# Mutations in a minibinder for a ClpA/ClpB-like protein

The target is a ClpA/ClpB-like protein from Kutzneria.

Target sequence: MASRGTSTRKPVSERTSRALAIARREARAQVSSGHLLLGALHPDGGGIKIDADLDELREHVAKLTDGPSDPHVRLSDRVKRVLTEHRSIRDVVTALLDDPESTASRALARAGVDPALLRGKTDKVSRELKYR

Starting binder sequence: SMKELEKYLKEFLKLVEDFLANRKELKEEAKEAAAEAEDEDEDEREKAPYSEYLWNAQMMADEILDMAAELGDEEIADIATEAYNRLLDAFFQ

Modelled complex:
Amino acid sequence: MASRGTSTRKPVSERTSRALAIARREARAQVSSGHLLLGALHPDGGGIKIDADLDELREHVAKLTDGPSDPHVRLSDRVKRVLTEHRSIRDVVTALLDDPESTASRALARAGVDPALLRGKTDKVSRELKYR
Amino acid sequence: SMKELEKYLKEFLKLVEDFLANRKELKEEAKEAAAEAEDEDEDEREKAPYSEYLWNAQMMADEILDMAAELGDEEIADIATEAYNRLLDAFFQ
Repeated sequence: MASRGTSTRKPVSERTSRALAIARREARAQVSSGHLLLGALHPDGGGIKIDADLDELREHVAKLTDGPSDPHVRLSDRVKRVLTEHRSIRDVVTALLDDPESTASRALARAGVDPALLRGKTDKVSRELKYR
Repeated sequence: SMKELEKYLKEFLKLVEDFLANRKELKEEAKEAAAEAEDEDEDEREKAPYSEYLWNAQMMADEILDMAAELGDEEIADIATEAYNRLLDAFFQ
């Protein structure tokens, strides 16, 4: 028996689900906002493209989340909250970066990436209207 | 409670088995949705076949792991983790 689509909660977008799946695979103990950001930027995940070295950013996330691994990886409270409140990958990334203390924000700062570059990648209104 | 945890685990394992059994159909459904949504923003699409499985599975796994940690049940945590990893591996193939 499949329970697909029987939830009363609207699921996150396809891009957000892929980003989370990537984040879950990369996390060693807890899925942090930094891991979710990496998933959002991954071409097989959220697909957001930026002019930055993703391997360098991954290293910064790893250092910020350094600690004992846990085979039973769980979502951080911040990640749970963001995914409960937002559907689209763009809204999720925006929410992660609203808190300058999030691992996502701190990793971008260490990599020298201005978070406004990610916020400035929001789809334009005309593109949304066209497909209707 | 342990009874609630075991019920949740059963439901989660059924979801994983259903995903694995229907993977080809889901791939075709996702391809059809992408083809129909040419030029549409994927974030705005009404049809999200993978998200219905991945979202439910991810949230169920996290809840099971939270409950297992509270109850100290490492065996159930191992079972849930292994099943979730099988789903992830299949999803990326």

Every structure and every effect on binding described here is a model's prediction, not a measurement.

## Round 1: E42Y

Q: Binder Glu42, in a loop, lies against target Glu14 and Arg15 and forms a salt bridge with Arg18. What happens with tyrosine here?

A: By the model, the variant is about as likely to bind as the reference, meaning the best design so far, which remains the starting sequence. Tyr42 touches only target Glu14, so the salt bridge to Arg18 appears dispensable.

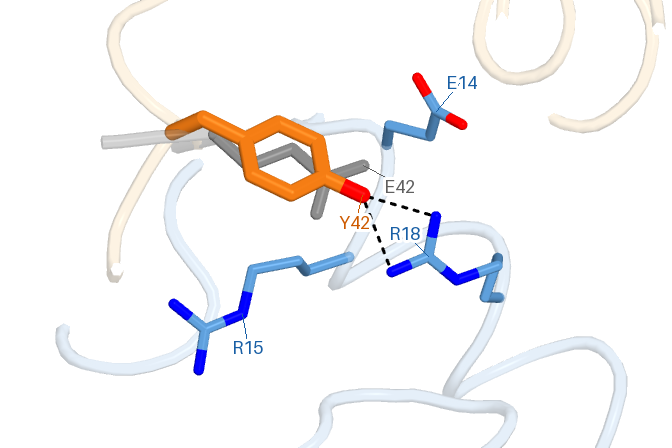
E42Y beside target Glu14, Arg15 and Arg18, with the old side chain gray, the new one orange and the target's residues blue. Only one of the repeated predictions is pictured each time, with dashes for its possible hydrogen bonds; a bond that most other predictions lack is treated as absent in the text.

## Round 2: K14Y

Q: Binder Lys14, in helix 1, has no steady contact with the target. Does an aromatic ring here matter?

A: The predicted chance of binding hardly moves, and the reference stands. Tyr14 finds no lasting partner either. Binder Asp41 and Asp43 lose contacts with target Arg15, at no evident cost.

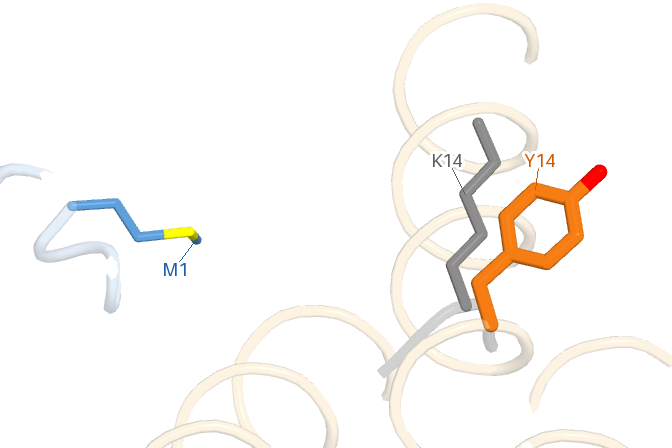
K14Y on the binder, shown with target Met1.

## Round 3: K14A

Q: What if the same binder lysine, still without a steady target partner, is trimmed to alanine?

A: Binding is about as likely as before, by the model, so Lys14 stays. Ala14 also makes no stable contact. With large and small replacements both neutral, this position probably contributes little to the interface.

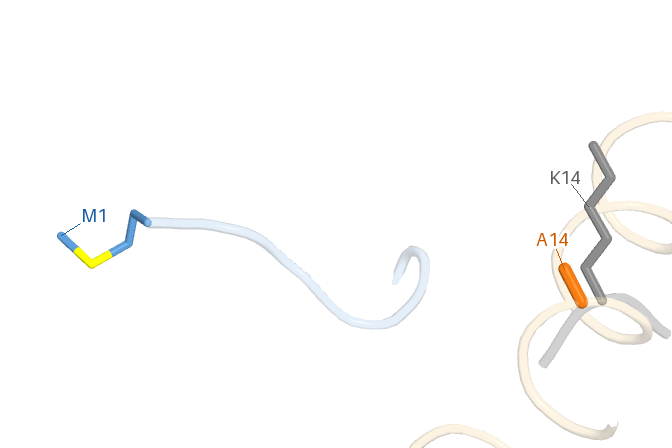
K14A on the binder, shown with target Met1.

## Round 4: Y50F

Q: Binder Tyr50, in helix 2, hydrogen-bonds to target Glu14 through its own backbone. What does removing the ring's hydroxyl do?

A: The model sees essentially no change in the likelihood of binding, and Tyr50 is retained. Phe50 makes the same hydrogen bond, which is reasonable because a backbone bond does not use the side-chain hydroxyl.

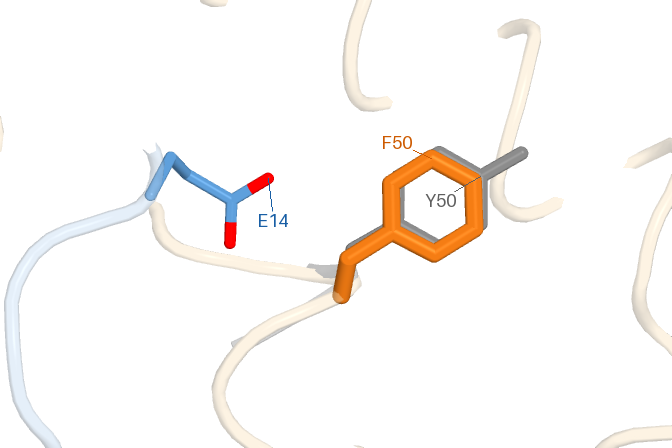
Y50F with target Glu14.

## Round 5: L65I

Q: Binder Leu65, in helix 2, rests against target His72 and Arg74. How does its isomer isoleucine compare?

A: The two are about equally likely to bind, by the model, and the reference keeps leucine. Ile65 touches the same residues, suggesting that this patch is not sensitive to where the side chain branches.

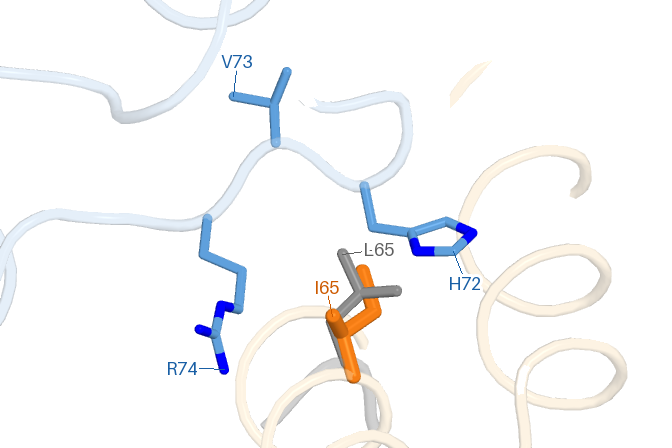
L65I with target His72, Val73 and Arg74.

## Round 6: D18T

Q: Binder Asp18, in helix 1, makes no consistent target contact. What follows from trading its negative charge for neutral threonine?

A: Predicted binding holds level, and the mutation is not kept. Thr18 likewise lacks a steady partner. Elsewhere, binder Asp41 loses its salt bridge to target Arg15 and binder Ser51 its hydrogen bond to target Ser17, so neither seems essential.

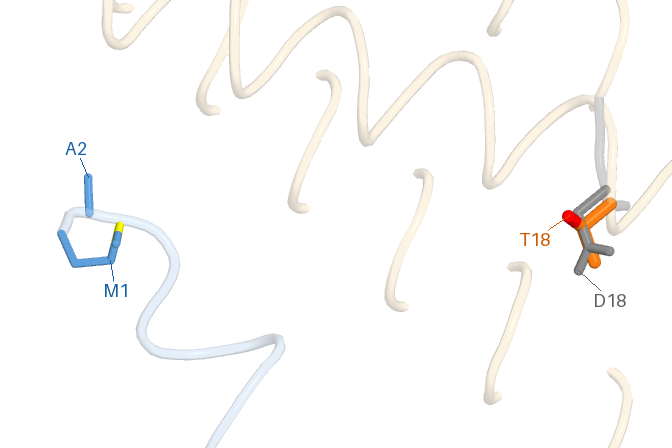
D18T with target Met1 and Ala2.

## Round 7: D62M

Q: Binder Asp62, in helix 2, touches target Leu75, hydrogen-bonds to its backbone and forms a salt bridge with target Lys80. How does methionine fare in its place?

A: This variant is more likely to bind, by the model, and becomes the reference. Met62 gives up the polar bonds and lies against target Arg74 and Leu75. A flexible, nonpolar side chain may suit the leucine and the arginine's hydrocarbon stem better than a carboxylate, which is costly to strip of water. Binder Leu54 also gains contact with target Arg18 and Ala21, while some loop contacts lapse.

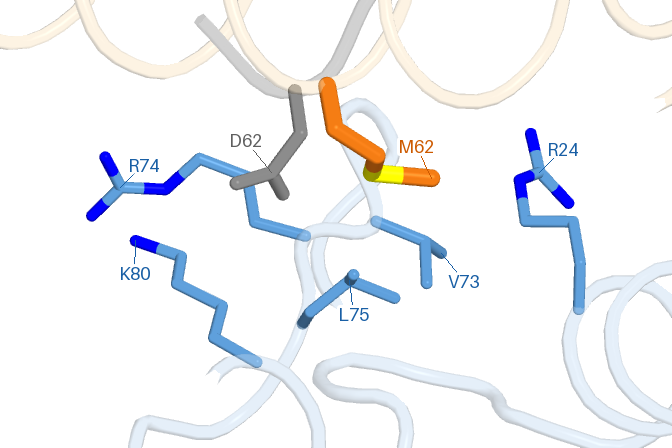
D62M among target Arg24, Val73, Arg74, Leu75 and Lys80.

## Round 8: A77I

Q: Binder Ala77, in helix 3, sits against target His72. What is the effect of the bulkier isoleucine?

A: The model makes this variant far less likely to bind, so Ala77 stays. Ile77 still touches His72, but binder Asp43 loses contacts with target Ser13 and Arg15, and binder Leu88 with target Arg24. There may be room for little more than a methyl group, so that extra bulk disturbs the fit even at distant positions.

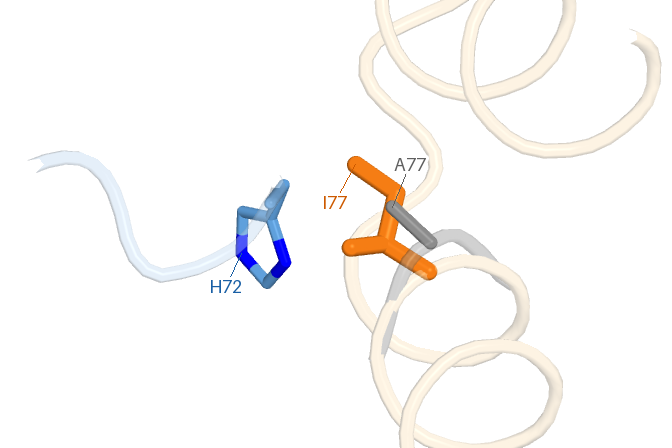
A77I with target His72.

## Round 9: L88F

Q: In the reference, binder Leu88 in helix 3 contacts target Ala21 and Arg24. What does phenylalanine do here?

A: Binding becomes more likely, by the model, and L88F joins D62M in the reference. Phe88 lies against target Ala21 and Arg25, where a flat ring may better cover the small alanine and the long arginine. The binder also shifts, bringing its Lys47 to target Val12 and Glu14 and losing the hydrogen bond from its Asn85 to target Arg24. The gain may therefore not be wholly local.

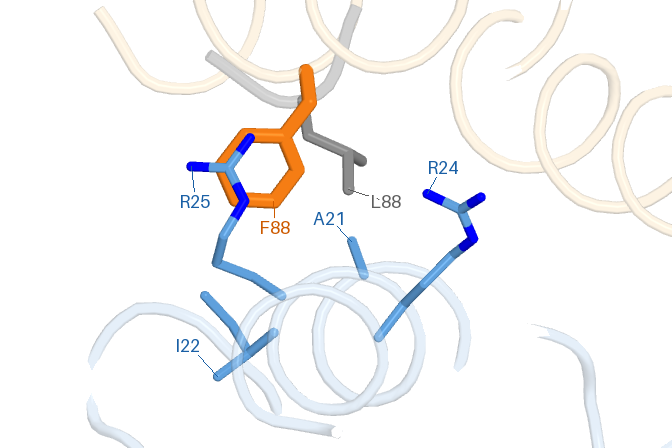
L88F with target Ala21, Ile22, Arg24 and Arg25.

## Round 10: F91M

Q: Binder Phe91, near the end of helix 3, now only grazes target Arg18. How does flexible methionine compare?

A: By the model it is less likely to bind, and Phe91 is retained. Met91 does touch target Arg18 and Ala21, and its backbone hydrogen-bonds to Arg18. However, the binder repositions, and its Asp43 loses contact with target Ser13 and Ser88. Those losses may outweigh the local gains.

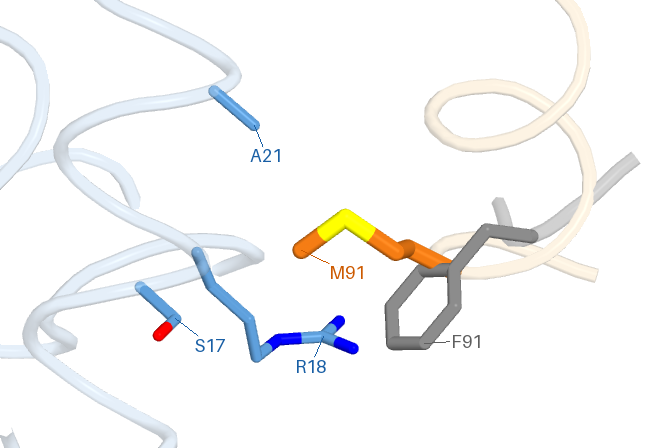
F91M with target Ser17, Arg18 and Ala21.

## Round 11: S51Y

Q: Binder Ser51, early in helix 2, touches target Glu14 and hydrogen-bonds to it. What if tyrosine carries the hydroxyl farther out?

A: The variant is about as likely to bind as the reference, by the model, and is set aside. Tyr51 lies against target Glu14 and Arg18 and hydrogen-bonds to the arginine instead, perhaps an even exchange.

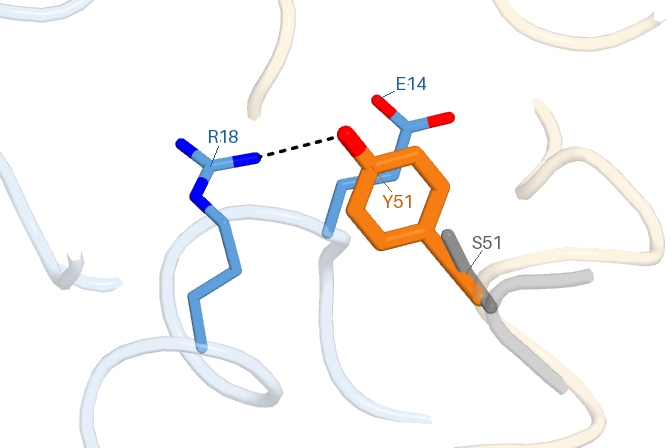
S51Y with target Glu14 and Arg18.

## Round 12: K47P

Q: Binder Lys47, in the loop before helix 2, hydrogen-bonds to the backbone of target Val12 and touches Ser13 and Glu14. What comes of placing proline here?

A: The model finds this design more likely to bind, and K47P enters the reference. Pro47 nestles against target Pro11 and Glu14. The binder settles differently, with its Leu54 reaching target Ser17 and its Phe91 and Phe92 meeting target Arg18. Proline restricts the backbone and may hold the loop in a shape that fits this surface.

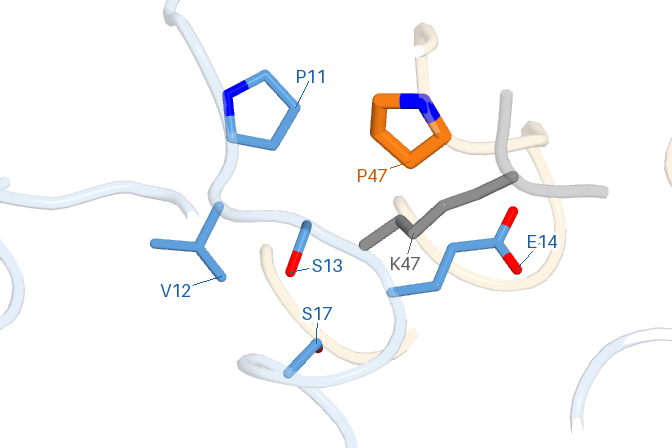
K47P with target Pro11, Val12, Ser13, Glu14 and Ser17.

## Round 13: S51Y with Pro47 in place

Q: Binder Ser51 now touches target Glu14 without a hydrogen bond. How does tyrosine fare in this setting?

A: Once more the predicted likelihood of binding is little changed, and serine stays. Tyr51 again contacts target Glu14 and Arg18 and hydrogen-bonds to the latter. Binder Leu54 loses its own contact with Arg18, so the two side chains may compete for it.

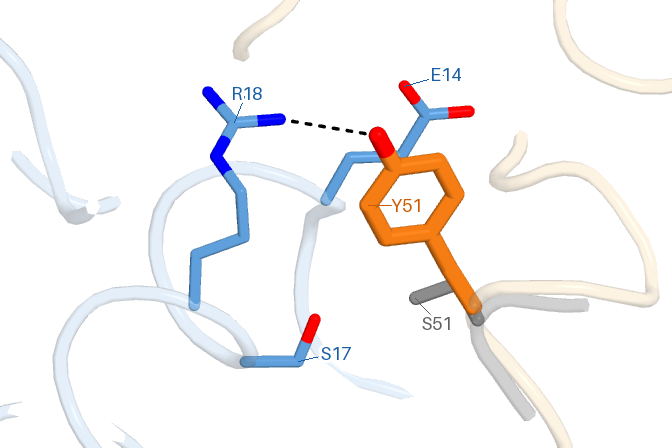
S51Y with target Glu14, Ser17 and Arg18.

## Round 14: L65W

Q: Binder Leu65 still leans on target His72 and Arg74 from helix 2. What does the much larger tryptophan do?

A: It leaves the design about as likely to bind, by the model, and is not carried forward. Trp65 keeps both partners and also reaches target Arg24. Together with L65I, this suggests a roomy site that accepts several hydrophobic shapes without rewarding size.

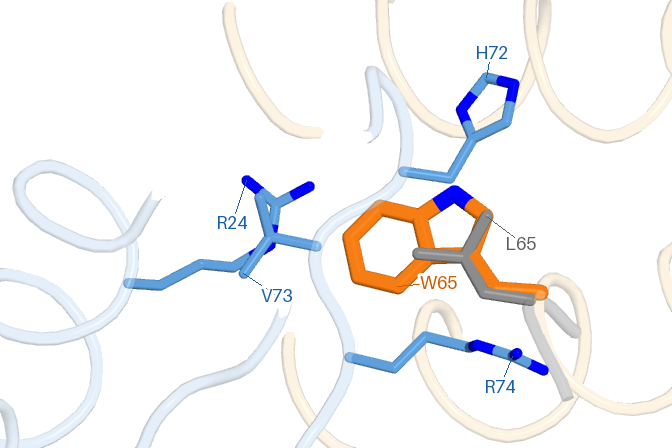
L65W with target Arg24, His72, Val73 and Arg74.

## Round 15: L54Y

Q: Binder Leu54, in helix 2, meets Ser17, Arg18 and Ala21 on a target helix. What happens when it becomes tyrosine?

A: Binding is far less likely, by the model, and the reference keeps Leu54. Tyr54 touches only Ala21. Binder Arg45 and Ala48 lose their bonds to target Glu14, and binder Gln58 its bond to the backbone of target Ser17. The long, rigid ring probably cannot fit where leucine does.

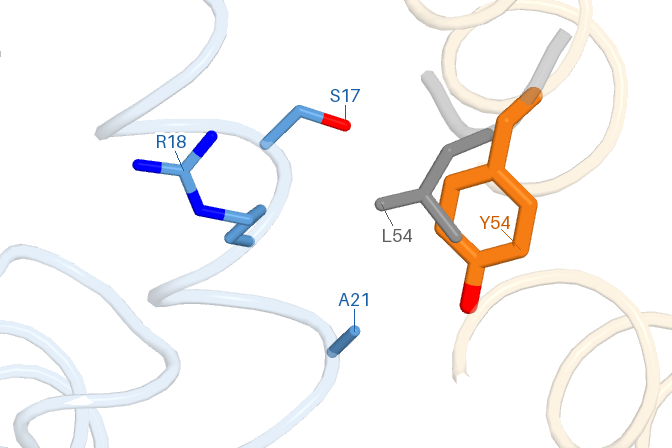
L54Y with target Ser17, Arg18 and Ala21.

## Round 16: R45M

Q: Binder Arg45, in the loop, forms a salt bridge with target Glu14. What is the effect of uncharged methionine?

A: The model rates binding about equally likely, so Arg45 remains. Met45 only brushes target Arg87, while binder Lys27, Ala30 and Lys31 gain contact with target Tyr131. Either the salt bridge matters little or these contacts offset its loss.

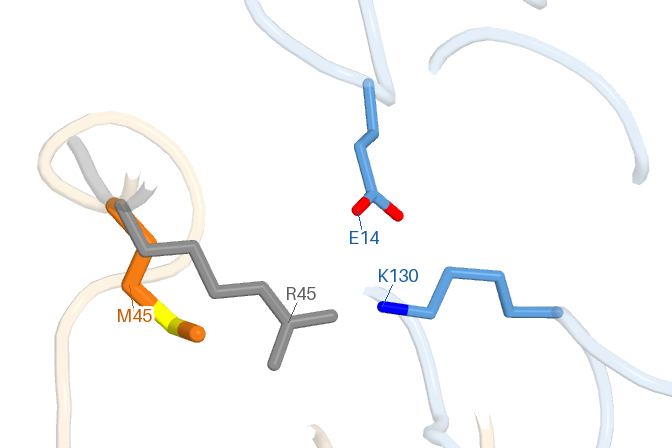
R45M with target Glu14 and Lys130.

## Round 17: E74S

Q: Binder Glu74, in helix 3, makes only glancing contact with target His72. Does a small, neutral serine change anything?

A: The chance of binding stays much the same, by the model, as does the reference. Ser74 is also at the edge of contact with His72, so charge here seems unimportant.

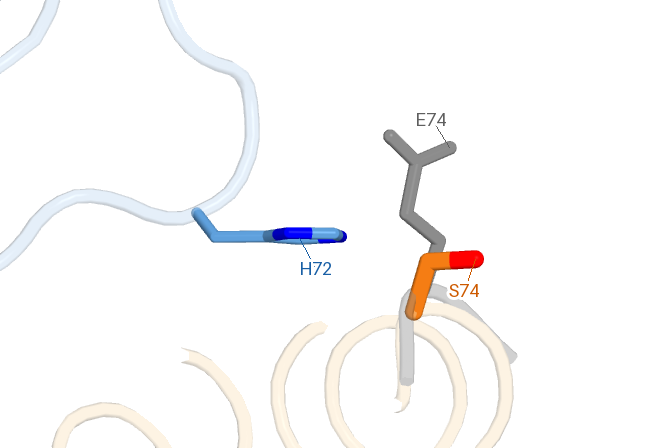
E74S with target His72.

## Round 18: S51H

Q: Binder Ser51 rests against target Glu14. How does histidine do at this helix 2 position?

A: By the model, it is neither clearly more nor less likely to bind, and Ser51 stays. Like tyrosine, His51 touches target Glu14 and Arg18 and hydrogen-bonds to Arg18. The contacts do not explain why this brings no gain.

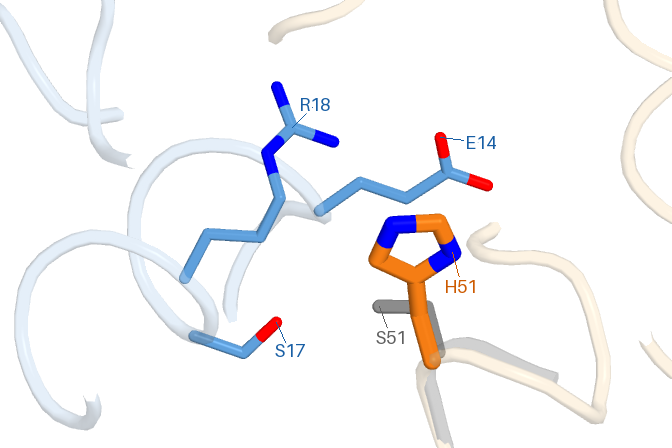
S51H with target Glu14, Ser17 and Arg18.

## The final design: D62M, L88F and K47P

The best design overall is the reference set in round 12. With these three mutations, it is far more likely to bind than the start, by the model, and its interface is predicted with confidence.

Final binder sequence: SMKELEKYLKEFLKLVEDFLANRKELKEEAKEAAAEAEDEDEDEREPAPYSEYLWNAQMMAMEILDMAAELGDEEIADIATEAYNRLFDAFFQ

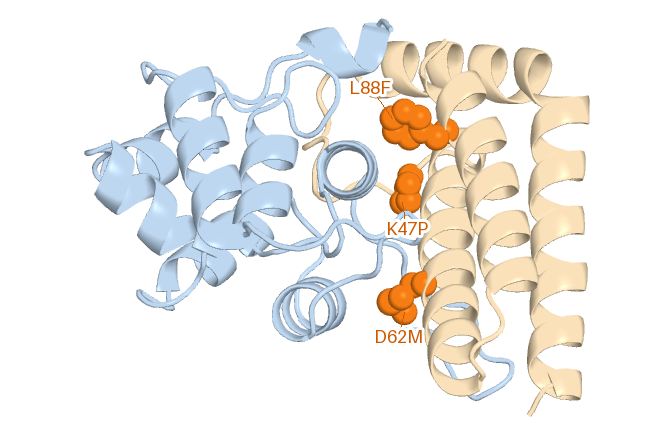
The whole final complex, with the target pale blue, the binder pale orange and the side chains that differ from the start as orange spheres.

## What this target wants from a binder

The predictions favor nonpolar side chains along the target helix from Ser17 to Arg25: leucine at binder position 54 and phenylalanine at 88 and 91, with Phe92 alongside. Around target His72, Arg74 and Leu75, they favor methionine over aspartate at binder position 62, a small alanine at 77, and any of several hydrophobic residues at 65. In the binder's loop, proline is preferred to lysine at 47, facing target Pro11 and Glu14.

Other contacts in the modelled interface are untested by mutation. Binder Trp55 covers target Pro11, Val12 and Leu83, and binder Gln58 hydrogen-bonds to the backbone of target Ser17. The binder's acidic residues pair with the target's basic ones: Asp43 with Arg15, Asp66 with Arg74 and Lys80, and Asp89 with Arg25.

The predictions argue strongly against isoleucine at binder position 77 and tyrosine at 54, and also against methionine at 91. The mutations tried at binder positions 14, 18, 42, 45, 50, 51, 65 and 74 make little difference. Added contacts alone are a poor guide, and the model appears to favor side chains that fit their own patch while suiting the way the whole binder sits.